User: Which surface does this nanobody cover on its target, an NAD(P)H-binding protein from Gammaproteobacteria?

Target: MKRVLILGATGQIAQWVALDLGQHADVQQTLLLRNPRKLSGREPANAQVVIGDVLDKKLLRQVMVGQDIVYANLIGEDLDKQARAIIAAMQACGVHRLVFVLSLGADFGAP

Starting nanobody: DVQLVESGGGLVQPGGSLRLSCAASESLSKYAFMAWYRQGPGEQRELVAVILDDVAAQYADSVKGRFTISRDNAKNMVYLLMSNLRPEDTAVYYCNRINKNPWGQGTQVTVSS

Folding the sequences together gives this model.
Amino acid sequence: MKRVLILGATGQIAQWVALDLGQHADVQQTLLLRNPRKLSGREPANAQVVIGDVLDKKLLRQVMVGQDIVYANLIGEDLDKQARAIIAAMQACGVHRLVFVLSLGADFGAP
Amino acid sequence: DVQLVESGGGLVQPGGSLRLSCAASESLSKYAFMAWYRQGPGEQRELVAVILDDVAAQYADSVKGRFTISRDNAKNMVYLLMSNLRPEDTAVYYCNRINKNPWGQGTQVTVSS
């Protein structure tokens, strides 16, 4: 049983990852999201939904316990703060594997 | 405003290697993300690699397995080690704080036989 923590689950890429992992019987997911309406009727059977913000240090540590891997879809104007909070929680809970994706849309490439 | 100066570009044959450097005018430790972009002739600037502190990196599919981003906060430096270079890697390469002004002048990489 592999335990996966999905952060920023309101992002389109994070939702795609959660759906793909939902096809694996050997996976258990925890999805941390701020707005439960974005998952309405679409959550995988192997997923627990936790409502909250990645910047909530206590909640983040609670959901981090026992996780094998963190999948982080980072968005917004406080990107550095989010990333630093995630890394701190991982260190505190002994989680060593992080995959991140920046959901910047069309912000790439403009001089 | 932070000033970023890219260097290490040049002319190299296919299959060759280059190491790009990016010197910052202020401490990089306050920026969790640093990145390399590139812009080919007539193309838009594209993200090539991103590093999160010194713990994780993400790469464009076209360079995965061939390029390595790293950073040295003590020296205020970001690096891009490029291996197994191909003609399509020809571009001006820029470092940046995830698409923030100002941009440096970049460093030209040309891969040609």
């Amino acid at each position: 049983m592999k335990r996966v923590l999905i952060l920023g689950a309101t992002g389109q890429i994070a939702q795609w990852v959660a759906l793909d992992l939902g096809q694996h019987a050997d996976v258990q997911q925890t999805l941390l999201l701020r707005n439960p309406r974005k998952l309405s009727g679409r959550e995988p059977a192997n997923a627990q939904v936790v409502i909250g913000d990645v910047l909530d240090k206590k909640l983040l540590r609670q959901v981090m316990v026992g996780q094998d891997i963190v999948y982080a879809n980072l968005i917004g104007e406080d990107l550095d703060k989010q990333a630093r909070a995630i890394i701190a929680a991982m260190q505190a809970c002994g989680v060593h594997r992080l995959v991140f994706v920046l959901s910047l849309g069309a912000d790439f490439g403009a001089p | 405003d932070v000033q970023l100066v890219e260097s290490g570009g040049g002319l190299v044959q296919p299959g060759g290697s280059l190491r790009l450097s990016c010197a910052a005018s202020e401490s990089l430790s306050k920026y969790a993300f640093m990145a390399w972009y590139r812009q080919g002739p007539g193309e838009q600037r594209e993200l090539v690699a991103v590093i999160l502190d010194d713990v994780a990196a993400q790469y464009a599919d076209s360079v995965k397995g061939r390029f390595t981003i790293s950073r040295d906060n003590a020296k205020n430096m970001v690096y891009l080690l490029m291996s197994n270079l191909r003609p399509e890697d020809t571009a001006v390469y820029y470092c940046n704080r995830i698409n923030k002004n100002p941009w440096g002048q970049g460093t030209q990489v040309t891969v040609s036989s």

Model: It covers a largely hydrophobic patch: target Leu79, Ala83 and Ile87 on a helix, and Leu74, Phe100 and Leu102 on strands, bordered by charged Asp80 and Arg84. All structures and binding changes here are computed, not measured. Numbering is sequential along each chain, not an antibody scheme.

User: What happens to binding with nanobody valine 50 to asparagine, aspartate 53 to serine and valine 55 to isoleucine?

Model: Predicted binding gets far weaker. These CDR2 positions originally meet target Phe100, Leu102, Arg84 and Ile87; the mutant has no reliable placement. Burying polar asparagine may be costly.

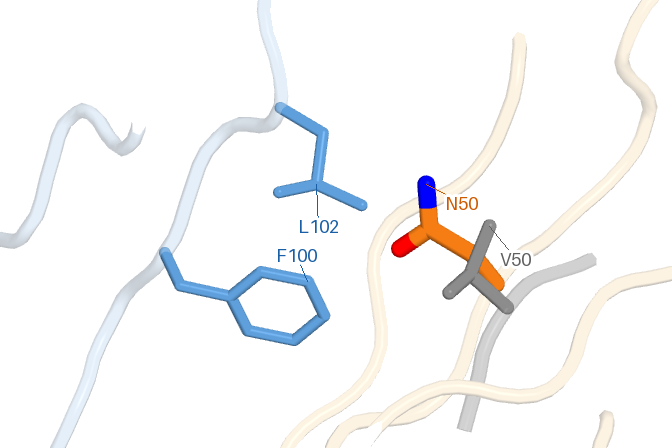
Valine 50 to asparagine, old side chain gray and new orange, with target Phe100 and Leu102 blue. Throughout, dashed lines are the polar contacts of just the one model drawn; the discussion ignores those that don't recur across predictions.

User: Is the effect of leucine 52 to histidine plus alanine 57 to methionine positive, negative or null?

Model: Strongly negative, as predicted, with no dependable pose. Binder Leu52 rests against target Ala83, Ile87 and Phe100, which probably suit polar histidine poorly. Binder Ala57 only grazes the target.

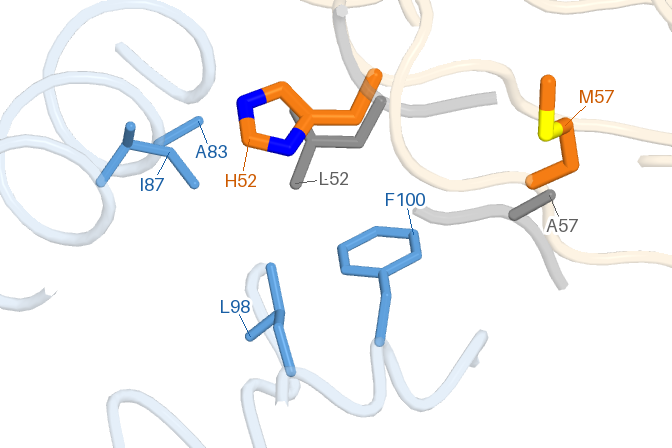
Leucine 52 to histidine and alanine 57 to methionine, near target Ile87 and Phe100.

User: Is tyrosine 31 to glycine with phenylalanine 33 to aspartate a gain or a loss?

Model: A large predicted loss, leaving placement uncertain. Binder Tyr31 is peripheral, but its CDR1 neighbour Phe33 nestles among target Leu74, Leu79, Ala83, Phe100 and Leu102, likely poor surroundings for a charge.

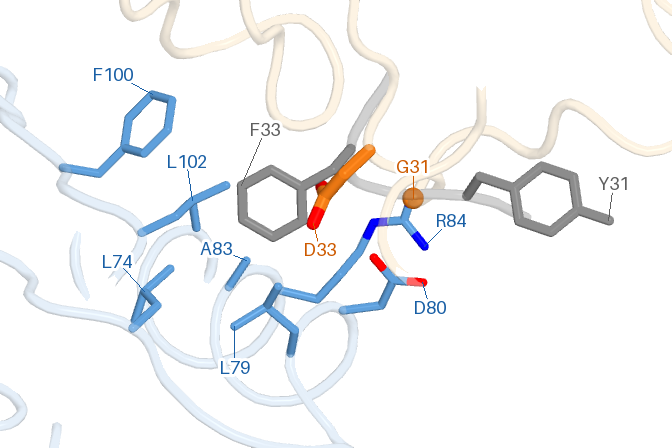
Tyrosine 31 to glycine and phenylalanine 33 to aspartate, overlaid on the earlier pose near target Leu79 and Phe100.

User: Would serine 29 to leucine, alanine 32 to methionine and leucine 52 to glutamine make the binder better?

Model: Probably not; it models far worse, without convincing docking. Binder Ser29 and Ala32 originally make backbone hydrogen bonds to target Arg84 and Asp80, respectively. Polarity at 52 is again a suspect.

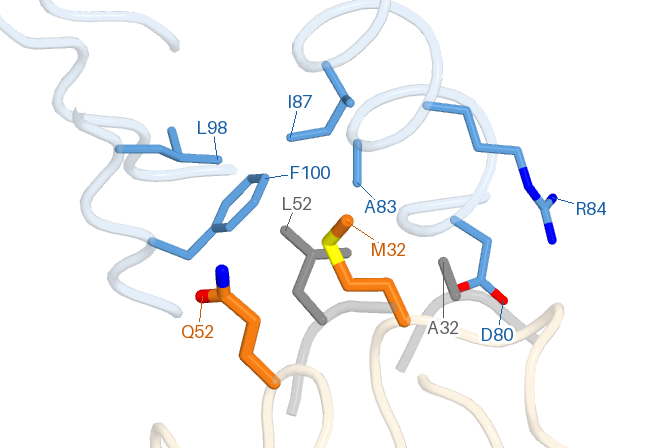
Alanine 32 to methionine and leucine 52 to glutamine, near target Asp80 and Ile87.

User: Is glutamine 58 to lysine with asparagine 99 to histidine better, worse or the same?

Model: Worse, by prediction. Binder Gln58 lies against target Phe100, and binder Asn99 hydrogen-bonds to target Asp107's backbone. The mutant's uncertain pose leaves the cause open.

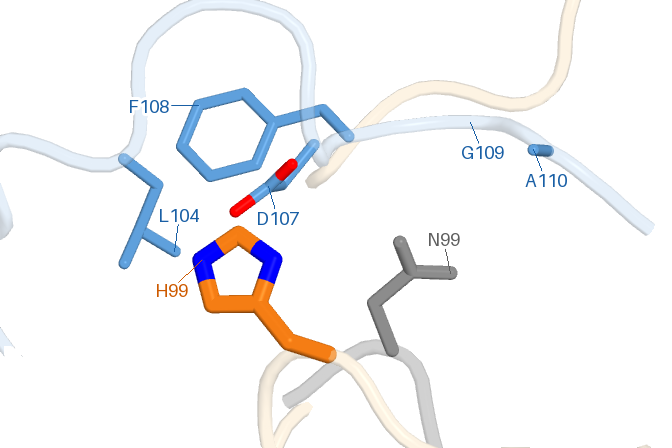
Asparagine 99 to histidine, overlaid on the earlier pose near target Asp107.

User: Does serine 29 to leucine with lysine 30 to serine enhance binding?

Model: No, predicted binding is about the same. The backbone hydrogen bond to target Arg84 passes from binder position 29 to 30, plausibly an even trade.

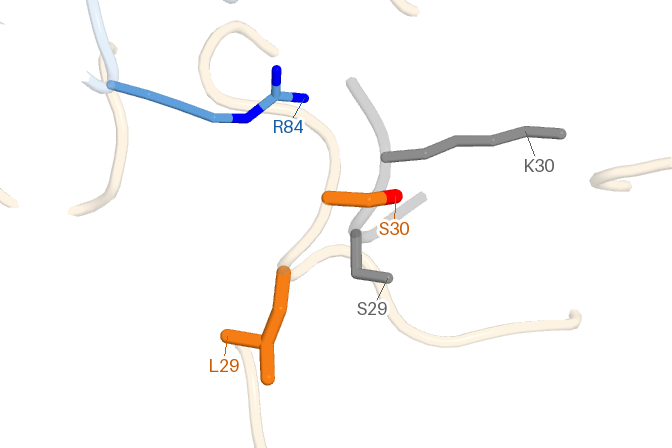
Serine 29 to leucine and lysine 30 to serine, near target Arg84.

User: What happens with lysine 30 to asparagine, alanine 32 to histidine and aspartate 53 to serine?

Model: Expected binding hardly changes. The pose shifts: binder Asn30 brushes target Asp80, and binder His32 reaches target Ala83 and Ile87. Binder Asp53's salt bridge to target Arg84 disappears, suggesting it is replaceable.

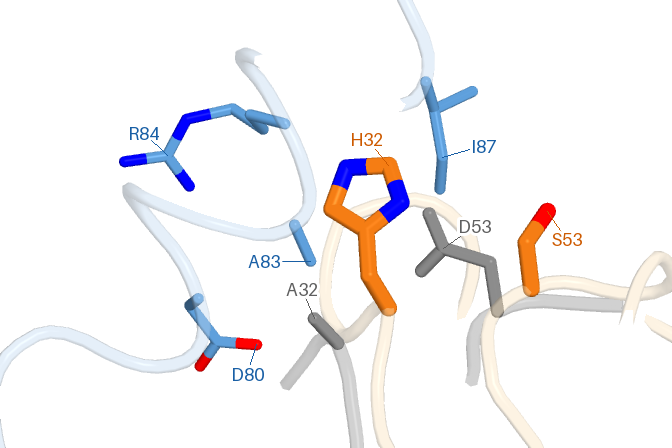
Alanine 32 to histidine and aspartate 53 to serine, near target Arg84 and Ile87.

User: Is leucine 52 to lysine with aspartate 53 to asparagine positive, negative or null?

Model: Strongly negative in the model, with no trustworthy pose. Since the salt bridge seems replaceable, the likelier problem is a charge facing target Ile87 and Phe100.

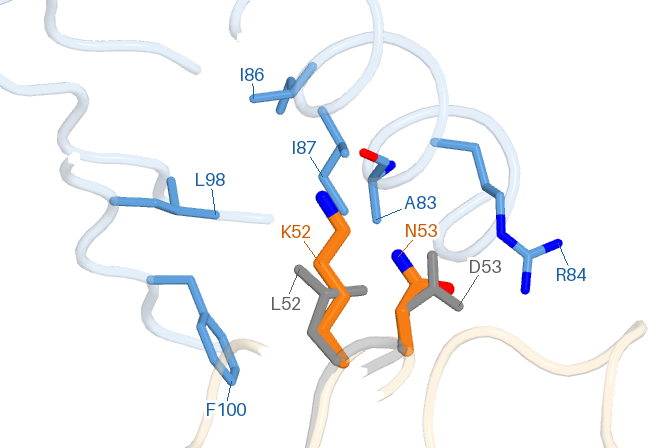
Leucine 52 to lysine and aspartate 53 to asparagine, overlaid on the earlier pose near target Arg84 and Phe100.

User: Is alanine 32 to proline with valine 55 to isoleucine a gain or a loss?

Model: A predicted gain, replacing the starting design as the current lead. Binder Pro32 gives up the hydrogen bond to target Asp80 but adds contact with target Ala83, while position 55 moves from target Ile87 to Leu98. The Arg84 salt bridge goes too, so nonpolar packing may outweigh the lost bonds.

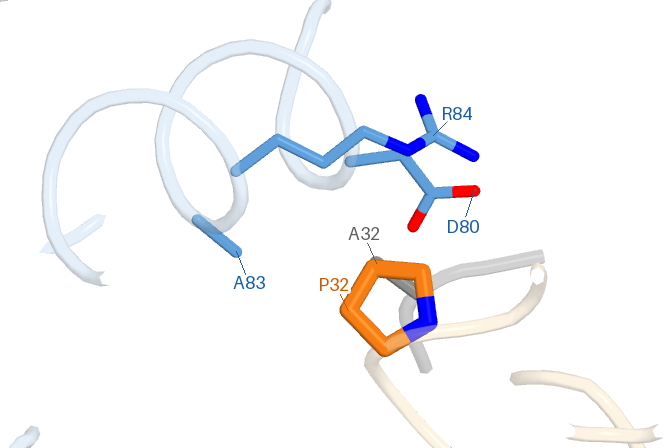
Alanine 32 to proline, near target Asp80, Ala83 and Arg84.

User: Would leucine 52 to threonine and isoleucine 55 to lysine make the binder better?

Model: Probably not; it is predicted far worse and cannot be placed reliably. Both original side chains cover target Leu98, a surface that polar replacements presumably fit badly.

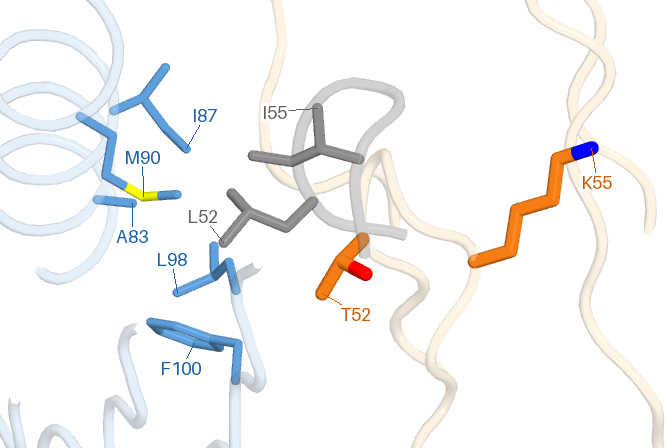
Leucine 52 to threonine and isoleucine 55 to lysine, near target Ile87 and Leu98.

User: How does a mutant with valine 50 to isoleucine, alanine 56 to serine and isoleucine 98 to valine compare with the current lead?

Model: About the same, as computed. Binder Ile50 keeps valine's partners, and binder Val98 loses a marginal contact. New hydrogen bonds to the target backbone, including one from binder Ser56, may merely offset those lost.

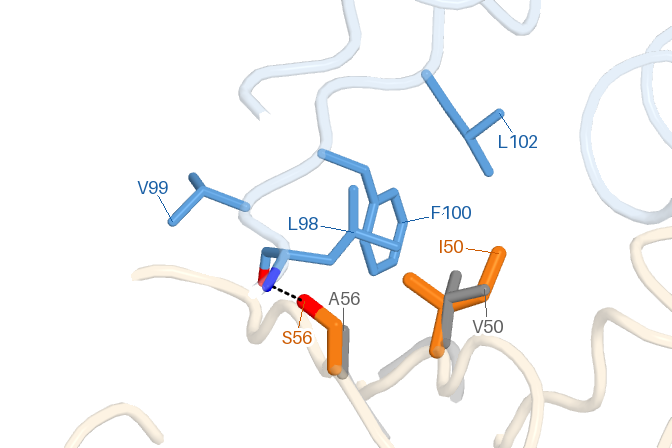
Valine 50 to isoleucine and alanine 56 to serine, near target Leu98 and Phe100.

User: Do phenylalanine 33 to tryptophan, valine 50 to tyrosine and aspartate 53 to glycine enhance binding?

Model: No, predicted binding falls sharply, and no clear pose emerges. Binder positions 33 and 50 share target Phe100 and Leu102, so enlarging both may overcrowd them. Glycine also removes a side chain touching target Ile87.

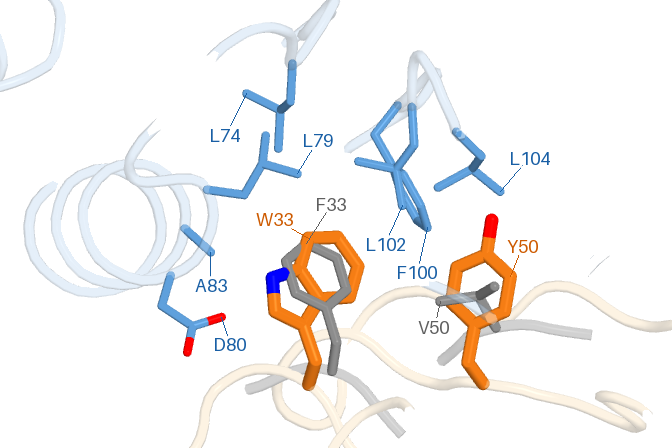
Phenylalanine 33 to tryptophan and valine 50 to tyrosine, near target Phe100 and Leu102.

User: What happens with lysine 30 to serine, leucine 52 to phenylalanine and glutamine 58 to asparagine?

Model: Predicted binding improves, and all three edits join the current lead. Binder Phe52 keeps target Ile87, Leu98 and Phe100 and adds Ala83 and Ile86, perhaps filling the space better. Binder Asn58 bonds to the target backbone at Phe100 instead of Leu102, while position 30 keeps its bond. No edit earns the credit alone.

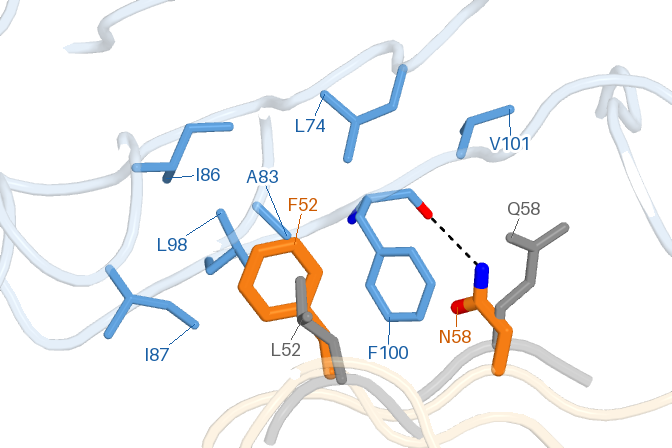
Leucine 52 to phenylalanine and glutamine 58 to asparagine, near target Ile86 and Phe100.

User: Is phenylalanine 33 to valine with valine 50 to methionine positive, negative or null?

Model: Negative, by prediction. Of the ring's target partners, binder Val33 keeps only Leu79. Binder Met50 reaches target Leu102, apparently without compensating.

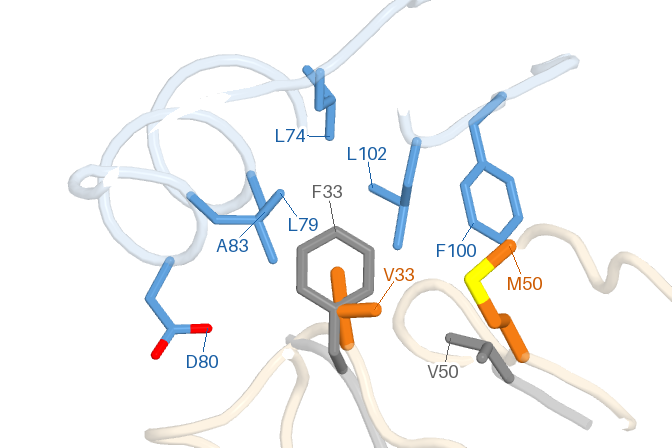
Phenylalanine 33 to valine and valine 50 to methionine, near target Leu79 and Leu102.

User: Is isoleucine 98 to leucine with asparagine 99 to aspartate a gain or a loss?

Model: A modelled gain, and both CDR3 edits carry forward. Binder Leu98 settles against target Leu102, which isoleucine only skims, and binder Val50 and Asn58 gain target Phe108. Position 99 has no stable contact before or after, so its role is unexplained.

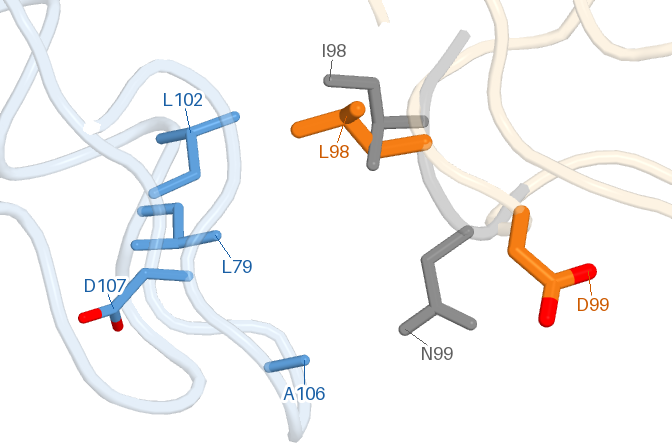
Isoleucine 98 to leucine and asparagine 99 to aspartate, near target Leu102 and Asp107.

User: Would proline 32 to glutamine and leucine 98 to tyrosine make the binder better?

Model: Probably not; it models far worse. Binder Gln32 adds hydrogen bonds to target Asp80 and Arg84, and binder Tyr98 adds target Leu79 and Leu104, while some packing against target Phe108 and Gly109 disappears. These contacts do not explain so large a drop.

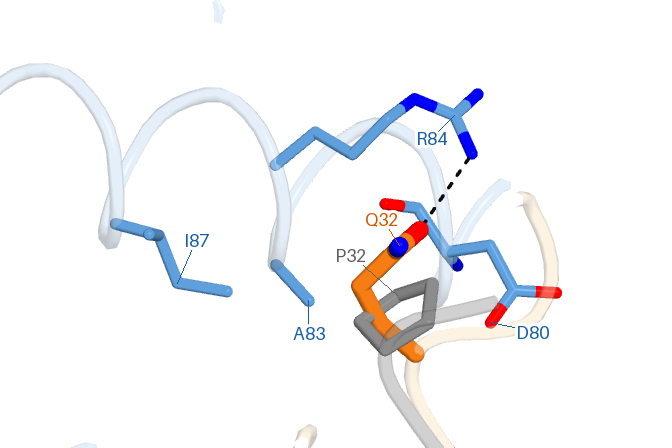
Proline 32 to glutamine, near target Asp80 and Arg84.

User: Is phenylalanine 52 to leucine with tyrosine 59 to glycine better, worse or the same?

Model: Far worse, as predicted, with no credible pose. The ring spanning the target's helix and strand is gone, yet leucine serves in earlier designs. Binder Tyr59 scarcely meets target Phe108, so glycine may instead loosen the nanobody itself.

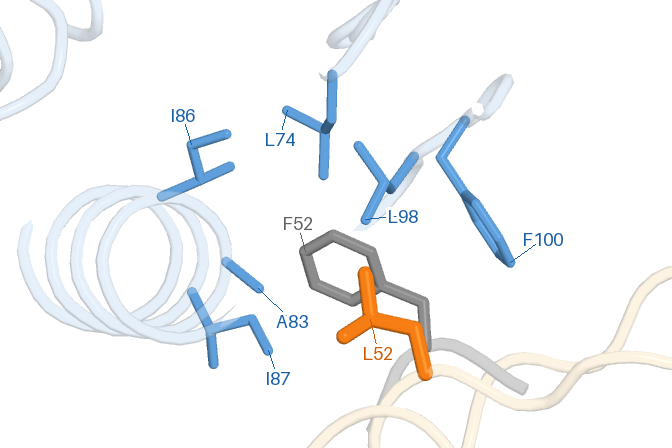
Phenylalanine 52 to leucine, near target Ile86, Ile87 and Phe100.

User: Which design comes out best?

Model: The current lead: DVQLVESGGGLVQPGGSLRLSCAASESLSSYPFMAWYRQGPGEQRELVAVIFDDIAANYADSVKGRFTISRDNAKNMVYLLMSNLRPEDTAVYYCNRLDKNPWGQGTQVTVSS

It carries Ser30, Pro32, Phe52, Ile55, Asn58, Leu98 and Asp99. It is predicted to bind far better than the start, with moderate confidence in its interface.

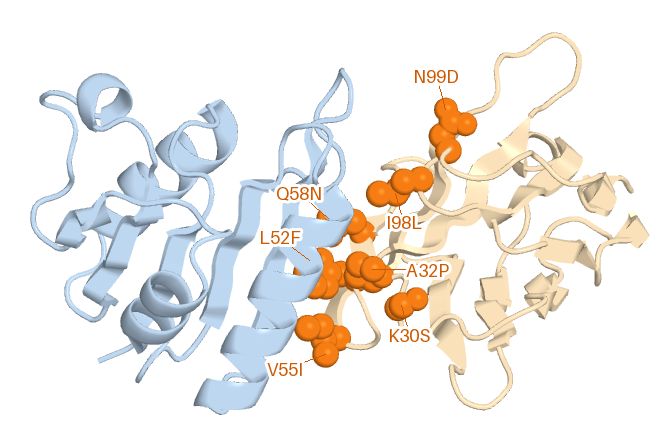
The final complex, target pale blue and binder pale orange, with changed side chains as orange spheres.

User: What does this target want from a binder?

Model: The predictions favor hydrophobic coverage of its helix and strands, centred on phenylalanines at binder positions 33 and 52. Around them, they favor nonpolar Pro32, Val50, Ile55 and Leu98 on the binder. At the rim, binder Ser30 and Asn58 supply hydrogen bonds, and binder Arg97 and Lys100 form salt bridges with target Asp80.

They disfavor polar or charged residues at binder position 52, shrinking 33, and enlarging 33 and 50 together. Extra hydrogen bonds do not guarantee a predicted gain. Because every mutant combines edits, each single-position preference remains an inference.